Side-chain replacements in a nanobody modelled against a sigma factor

The target was a putative RNA polymerase ECF-subfamily sigma factor from Actinomycetes, possibly a single domain of it.

Target sequence: MKIERDEQFHRFVVTRRAALVRTATLLTAGDAHLAEDLVQSTLTKLYVAWPAFQRADNPDGYVRRTLVNALTDERRRWWRRRERSMAELPDRPAAEIPGGDISDVLRAALKELPPRMRAALVFRYFYDLDVADTADALGCSEGTVKSQTARALDRLRAVLGQNPSLVLR

Starting nanobody, numbered sequentially rather than by an antibody scheme: QVKLQESGGGLVQPGESLTLSCAVSVRNFIFYPLGWYRQAPGKQREMVASISTSGNTNYLDSVKGRFTVSRDNTKNTVKLQMNSLKPEDTAIYYCNARILGILGYRDYWGQGTQVTVSS

The two are predicted to dock like this:
Amino acid sequence: MKIERDEQFHRFVVTRRAALVRTATLLTAGDAHLAEDLVQSTLTKLYVAWPAFQRADNPDGYVRRTLVNALTDERRRWWRRRERSMAELPDRPAAEIPGGDISDVLRAALKELPPRMRAALVFRYFYDLDVADTADALGCSEGTVKSQTARALDRLRAVLGQNPSLVLR
Amino acid sequence: QVKLQESGGGLVQPGESLTLSCAVSVRNFIFYPLGWYRQAPGKQREMVASISTSGNTNYLDSVKGRFTVSRDNTKNTVKLQMNSLKPEDTAIYYCNARILGILGYRDYWGQGTQVTVSS
């Protein structure tokens, strides 16, 4: 029933939104506007497909895929907005996205990564996902995950190795 | 696998100090918030100190000013300096590492180290 669905969705948002915000913040390297848009798009997609989500054998995997799909959509939406006339868009303050516990040095390093490479690193290392689950989330091959992760680590080590207080192992 | 091993516990007199240390066996240490928790007999486990990936710290009110948490990202260790120890600090102290999940957190714990403060 719609009322039962809305109650289930509300409970999900109340309990899980903070975790989604943290992931969105990592995937966007701290871009608060894009992170907030990503969370809203993800939640909308989950609500629209709520019965399918409820049936998922792997709820975490479902949410990961939904988030990545939303990220792809949000990047196209930003491109389209740049092409539009600048008629009266409302002023929107910076989203109160938790900056998370990530140091400014680490955040700056993540910002230097291409988006796909950054996503691979985030899932593989921040979330300790295996290669298979990461490939599923990103919609790519395991070989691609391995190569993107290796390149991301090399770039991160170069940046973090310039700061002796931060060491990747 | 994530493994945490505490050391440095023991029996001390009131007013004395101890340094607890935790070796964290993980490839990705710099990505994890770390913390110290304690559990006294008959009580719930409580957070004593936490330290974020950026070095931000938080403390239980009753230990503020006496305890200091620090992390060494080159040695993959987190330490708890406990000064001016009191009998009410007697507990098993646990090292914690928190790993992100898309829908929440996963906590990893050490085996614990006993701290006993007696007259």

All structures and effects described here were computed, and none was confirmed by experiment.

With binder Leu100 changed to Pro in CDR3, the complex was predicted to be more stable. Both residues lay against target Arg22 and Tyr127, so proline may have helped by stiffening the loop while preserving its contacts. In CDR1, binder Ile30 also shifted from target Leu168 to Leu166. This mutant became the template, the best design so far and the basis for further replacements.

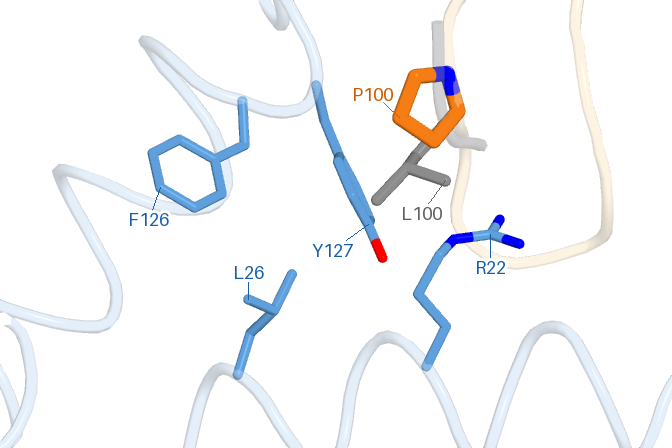
Leu100 to Pro near target Arg22 and Tyr127, with the old side chain in gray, the new one in orange and target residues in blue. Dashes in these pictures mark polar contacts in a single prediction; a bond that most other predictions lack is treated as absent in the text.

For Pro100 to His, Ile102 to Met and Leu103 to Phe in CDR3, the computed effect on binding was strongly unfavorable. In the template, binder Ile102 rested on target Leu20, Thr23, Asp60, Val63 and Arg64, and binder Leu103 on Phe12, Arg16, Asp60 and Val63. The mutant could not be placed reliably. Longer or bulkier side chains may have crowded this helical surface, but their effects were not separated.

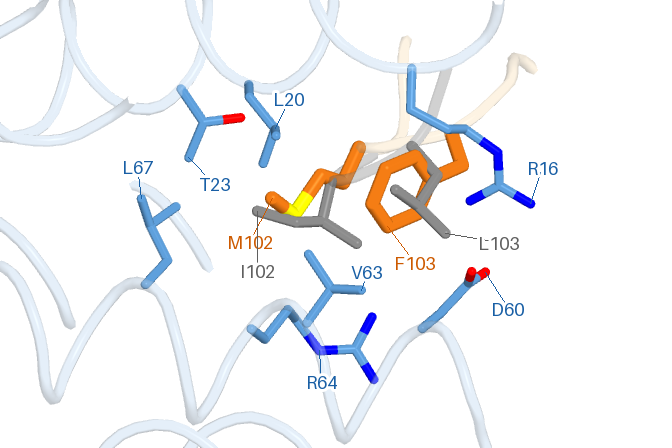
Ile102 to Met and Leu103 to Phe, with target Arg16, Leu20, Thr23, Asp60 and Val63.

The predicted effect of Gly101 to Leu on binding was detrimental. The backbone of this CDR3 glycine had formed a hydrogen bond with target Arg22, whereas the mutant had no dependable binding mode. Leucine may have been too large for this point in the loop. The template was retained.

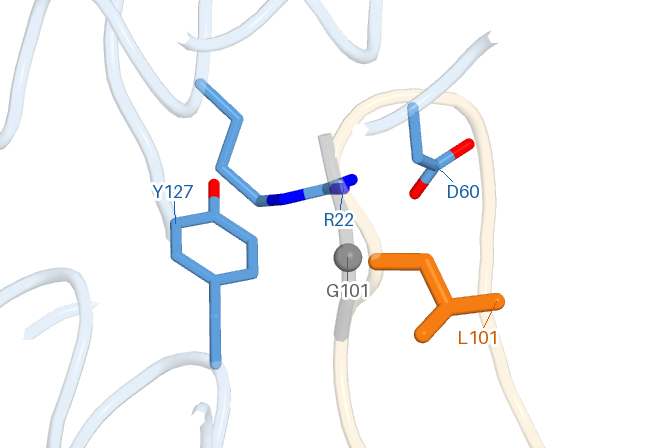
Gly101 to Leu, with target Arg22, Asp60 and Tyr127.

Swapping Tyr32 to Ser, Ile102 to Ser and Leu103 to Gly gave a much weaker predicted binder. Tyr32, in CDR1, had hydrogen-bonded to the backbone of target Tyr125 and leaned on Phe126. The mutant's position was uncertain. Shrinking this residue and both hydrophobic CDR3 anchors probably removed too much buried surface.

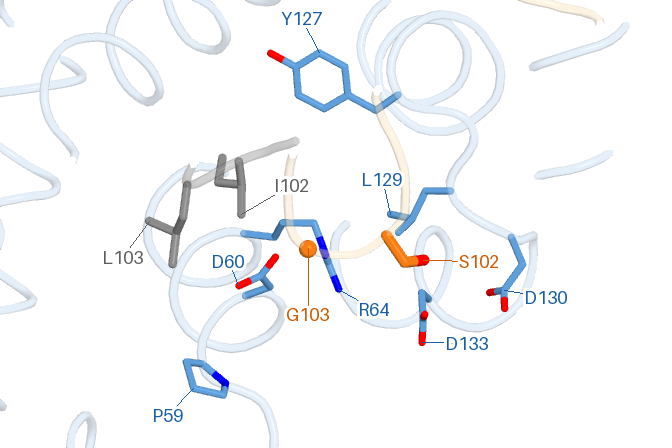
Ile102 to Ser and Leu103 to Gly, laid onto the earlier design's pose, with target Pro59, Asp60, Arg64 and Tyr127.

In the Leu103 to Ala mutant, modelled recognition of the target was far poorer than in the template. Leucine had covered target Phe12, Arg16, Asp60 and Val63, with a backbone hydrogen bond to Arg16, and alanine yielded no trustworthy arrangement. Because alanine can offer the same backbone bond, the loss pointed to the leucine side chain as an anchor.

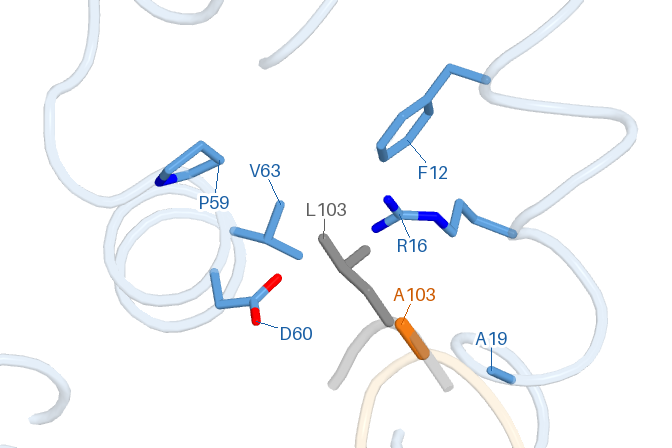
Leu103 to Ala, with target Phe12, Arg16, Asp60 and Val63.

When Arg27 to Phe, Pro100 to Phe and Ile102 to Thr were introduced, predicted affinity fell sharply. Binder Arg27, in CDR1, had sat near the like charge of target Arg124, so removing it might have offered relief. The new contacts could not be established, however. Losing the proline or making position 102 more polar could have outweighed any benefit.

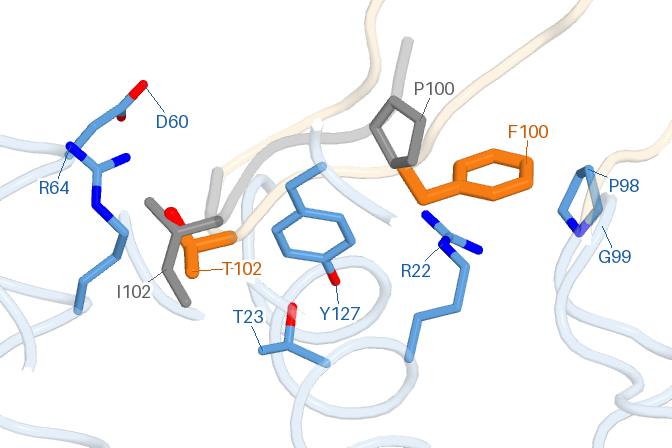
Ile102 to Thr and Pro100 to Phe, with target Arg22, Thr23, Asp60, Arg64 and Tyr127.

Once the binder acquired Ile30 to Asn and Ile102 to Val, the modelled complex was more stable. Val102 kept target Thr23, Asp60, Val63 and Arg64 but exchanged Leu20 for Leu67, and binder Leu103 additionally reached target Pro59. Asn30 only grazed target Leu166, on which isoleucine had rested. The shorter valine may have seated CDR3 better, although neither replacement was tested alone. Both entered the template.

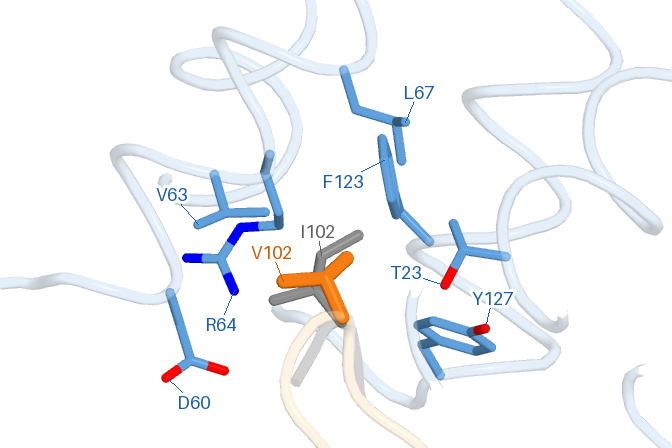
Ile102 to Val, with target Thr23, Asp60, Val63, Arg64 and Leu67.

Tyr32 to Asn, Pro100 to Asn and Val102 to Ile together had a strongly unfavorable computed effect on binding. Binder Tyr32 had bonded to the backbone of target Phe126, and Pro100 had contacted Arg22 and Tyr127. No clear binding mode emerged. Since isoleucine had been accommodated at 102 earlier, the asparagines were the likelier cause.

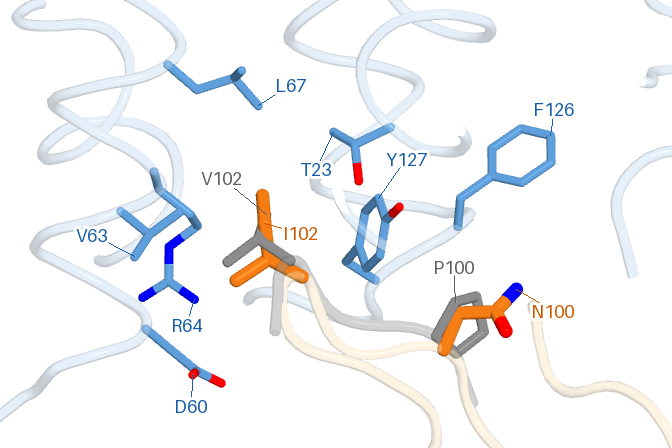
Val102 to Ile and Pro100 to Asn, with target Thr23, Val63, Arg64, Leu67 and Tyr127.

The effect of Pro100 to Ile with Tyr105 to Phe on predicted binding was severely detrimental. Both original CDR3 residues had lain against target Arg22, and the mutant's placement was unresolved. Hydrophobic character alone was apparently insufficient, though the proline ring and the tyrosine hydroxyl could not be assessed separately.

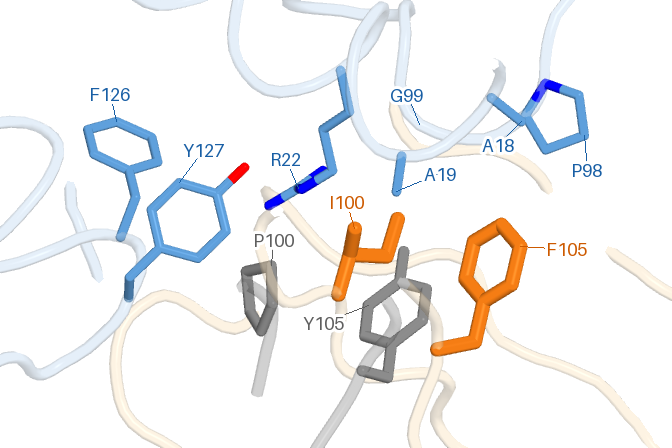
Pro100 to Ile and Tyr105 to Phe, with target Ala19, Arg22 and Tyr127.

Swapping Val26 to Ala, Arg27 to Trp and Asn28 to Ser in CDR1 produced a stronger predicted binder. Arg27 had formed a salt bridge with target Asp128 and a hydrogen bond to the Arg124 backbone, while lying near that residue's positive charge. Trp27 instead settled against target Tyr125, Phe126, Leu153 and Leu156, a hydrophobic patch suited to a large ring.

Ser28 preserved the hydrogen bond from binder Asn28 to the target Tyr125 backbone and lay against Phe126, while position 26 made no consistent contact in either form. Binder Val2 and Tyr108 gained contacts with target Asp128. Burial of the tryptophan was a plausible but unisolated explanation, and all three replacements were carried forward.

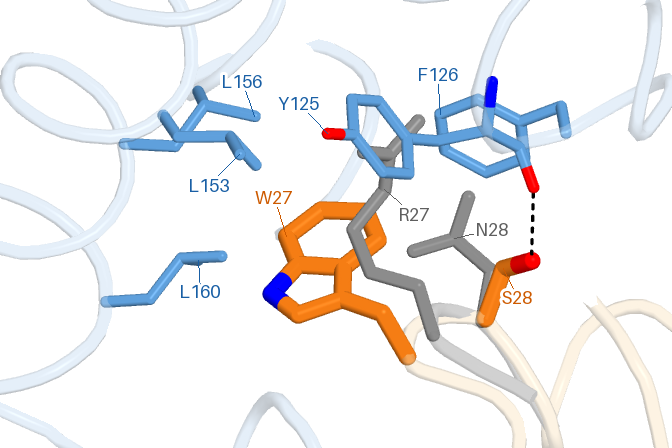
Arg27 to Trp and Asn28 to Ser, with the old binder laid onto the new pose, near target Tyr125, Phe126, Leu153 and Leu156.

In the Tyr32 to Phe mutant, predicted recognition was poorer than in the template. Tyrosine had hydrogen-bonded to the backbone of target Tyr125 and Phe126, whereas phenylalanine merely brushed Phe126. As the two differ only by a hydroxyl, that group probably held the ring in place.

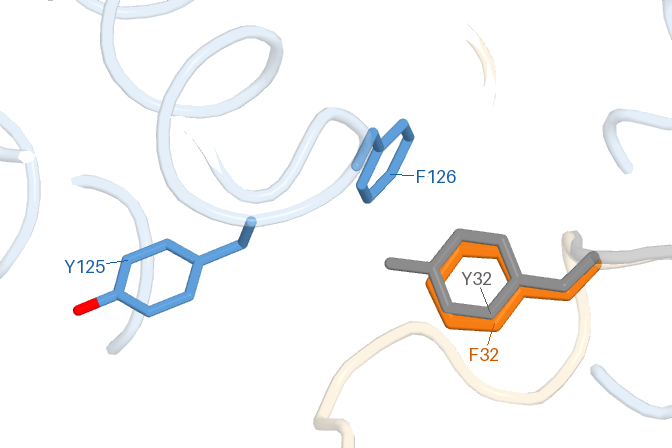
Tyr32 to Phe, with target Tyr125 and Phe126.

When Asn30 to Gly, Phe31 to Val and Tyr105 to Gln were introduced, computed affinity dropped steeply. Binder Phe31 had lain on target Leu26 and Phe126, but Val31, like Gly30, only skimmed Leu168. Gln105 scarcely met target Arg22. Binder Tyr32 lost its bond to target Phe126, and binder Gly101 and Gly104 lost theirs to Arg22. A new bond from binder Thr53 to target Asp101 apparently did not offset the loss of two aromatic rings.

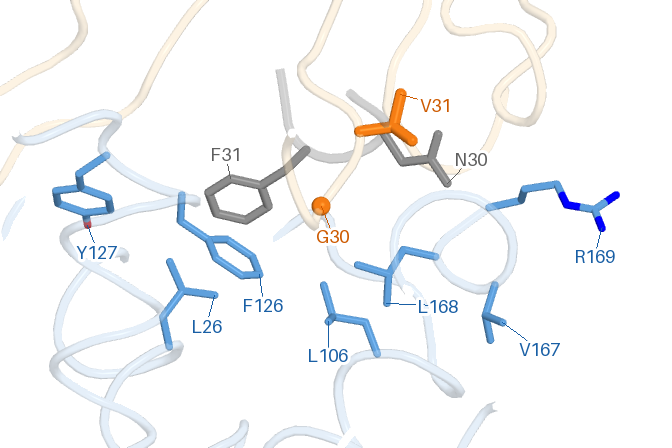
Phe31 to Val and Asn30 to Gly, with target Leu26, Phe126 and Leu168.

With Gly101 to Arg, Val102 to Asn and Arg106 to Tyr in CDR3, the complex was expected to be far less stable. Binder Arg106 had bonded to the backbone of target Tyr127, and the mutant had no well-defined position. A positive charge near target Arg22 and a polar amide in the valine's site were both possible causes.

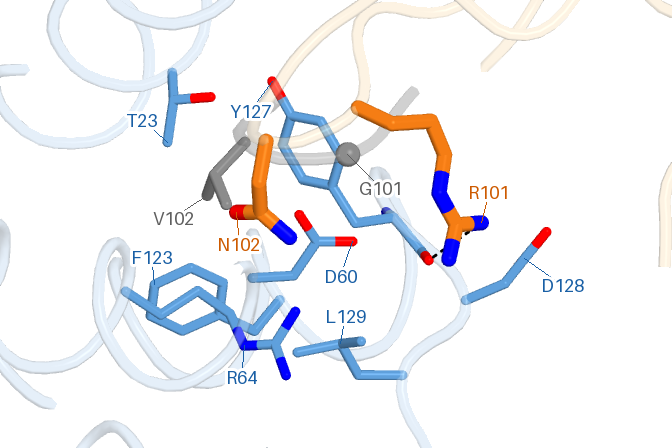
Val102 to Asn and Gly101 to Arg, with target Thr23, Asp60, Arg64 and Tyr127.

For Tyr105 to Lys, the modelled effect on binding was highly unfavorable. Tyrosine had rested on target Arg22, whereas lysine made no lasting contact. Binder Pro100 and Gly101 also lost Arg22, and binder Ser28 lost target Phe126. An aromatic ring can lie along an arginine, while lysine would tend to repel it, which may explain the wider loosening.

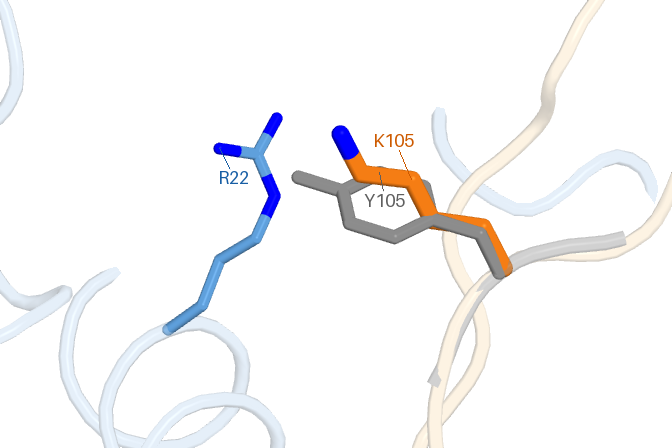
Tyr105 to Lys, with target Arg22.

The predicted effect of Trp27 to Phe, Asn30 to Trp and Pro100 to Leu was strongly detrimental. No credible placement was obtained. Phenylalanine may have covered less of the patch at target Leu153 and Leu156, while the new tryptophan added bulk where Asn30 had made no regular contact. The mutant also reversed the earlier proline replacement, so the loss could not be assigned.

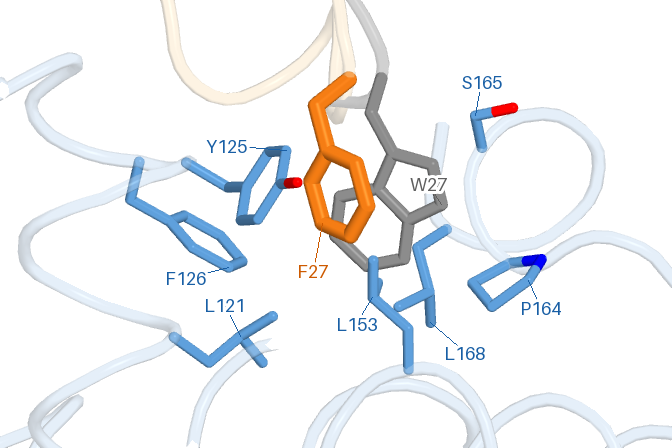
Trp27 to Phe, with target Tyr125, Phe126 and Leu153.

Swapping Phe31 to Leu, Gly101 to Lys and Tyr105 to Gln left a far weaker predicted binder. Its contacts could not be defined. It lacked the rings that had met target Leu26, Phe126 and Arg22, and it added a positive charge at a position that had bonded to Arg22. Any of these changes could have contributed.

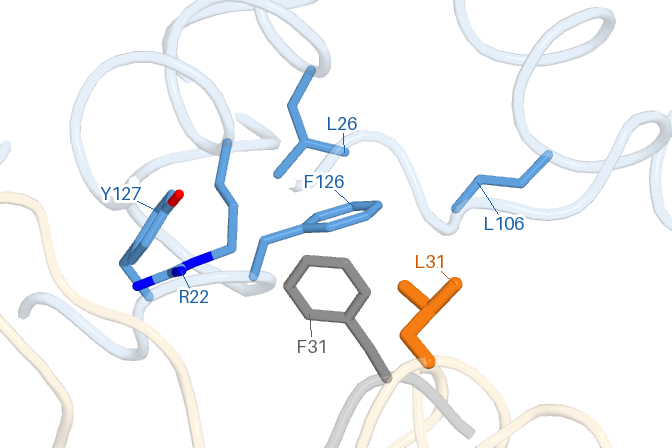
Phe31 to Leu, with target Leu26, Leu106 and Phe126.

In the mutant carrying Tyr32 to Lys and Tyr105 to Leu, computed recognition was much poorer than in the template. Lys32 formed a salt bridge with target Asp128 in place of the tyrosine's bonds to the target backbone, and the backbone of binder Trp27 also bonded to Asp128. Leu105 had no persistent contact, and binder Gly101 and Gly104 lost their bonds to target Arg22. The added charge pair evidently did not compensate.

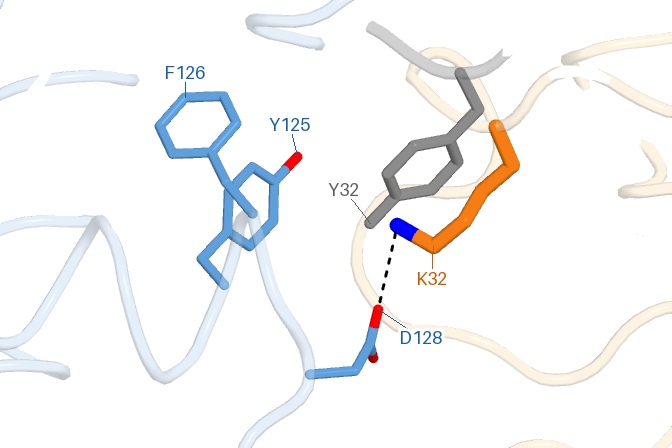
Tyr32 to Lys, with target Tyr125, Phe126 and Asp128.

When Asn56 to Ser, Gly101 to Thr and Tyr108 to Leu were introduced, predicted affinity rose. Position 56, in CDR2, made no sustained contact before or after. Thr101 kept the backbone bond to target Arg22, suggesting room for a compact, uncharged side chain. Leu108 gave up the tyrosine's contacts with target Asp128, while binder Arg106 traded its bond to target Tyr127 for a salt bridge with Asp128. The contacts did not reveal which replacement helped. All three were retained.

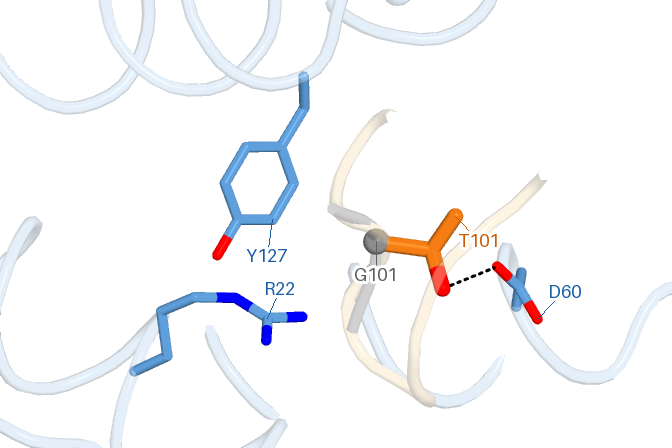
Gly101 to Thr, with target Arg22, Asp60 and Tyr127.

This mutant was the best design overall. It was predicted to bind far better than the starting nanobody, with moderate confidence in its modelled interface.

Final sequence: QVKLQESGGGLVQPGESLTLSCAVSAWSFNFYPLGWYRQAPGKQREMVASISTSGSTNYLDSVKGRFTVSRDNTKNTVKLQMNSLKPEDTAIYYCNARIPTVLGYRDLWGQGTQVTVSS

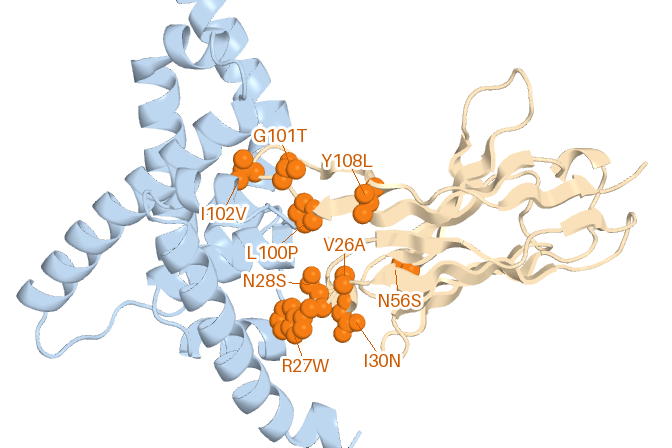
The final complex, with the target in pale blue, the binder in pale orange and side chains that differ from the start as orange spheres.

The predictions favored a binder that engaged this target through CDR3 and CDR1. In CDR3, they favored branched hydrophobic residues, with Val102 against target Thr23, Val63 and Leu67, and Leu103 against target Phe12, Arg16 and Val63. Target Arg22 was best met by binder Pro100, the ring of Tyr105 and backbone bonds from Thr101 and Gly104. In CDR1, they favored Trp27 on target Phe126, Leu153 and Leu156, Phe31 on Leu26, Leu106 and Phe126, and hydrogen bonds from Ser28 and Tyr32 to the target backbone around Tyr125. Binder Arg106 complemented target Asp128.

Single replacements argued against truncating Leu103, removing the Tyr32 hydroxyl, and placing leucine at 101 or lysine at 105. Combined replacements suggested, less directly, avoiding positive charge at 101, polar residues at 102, and the loss of Pro100 or Phe31.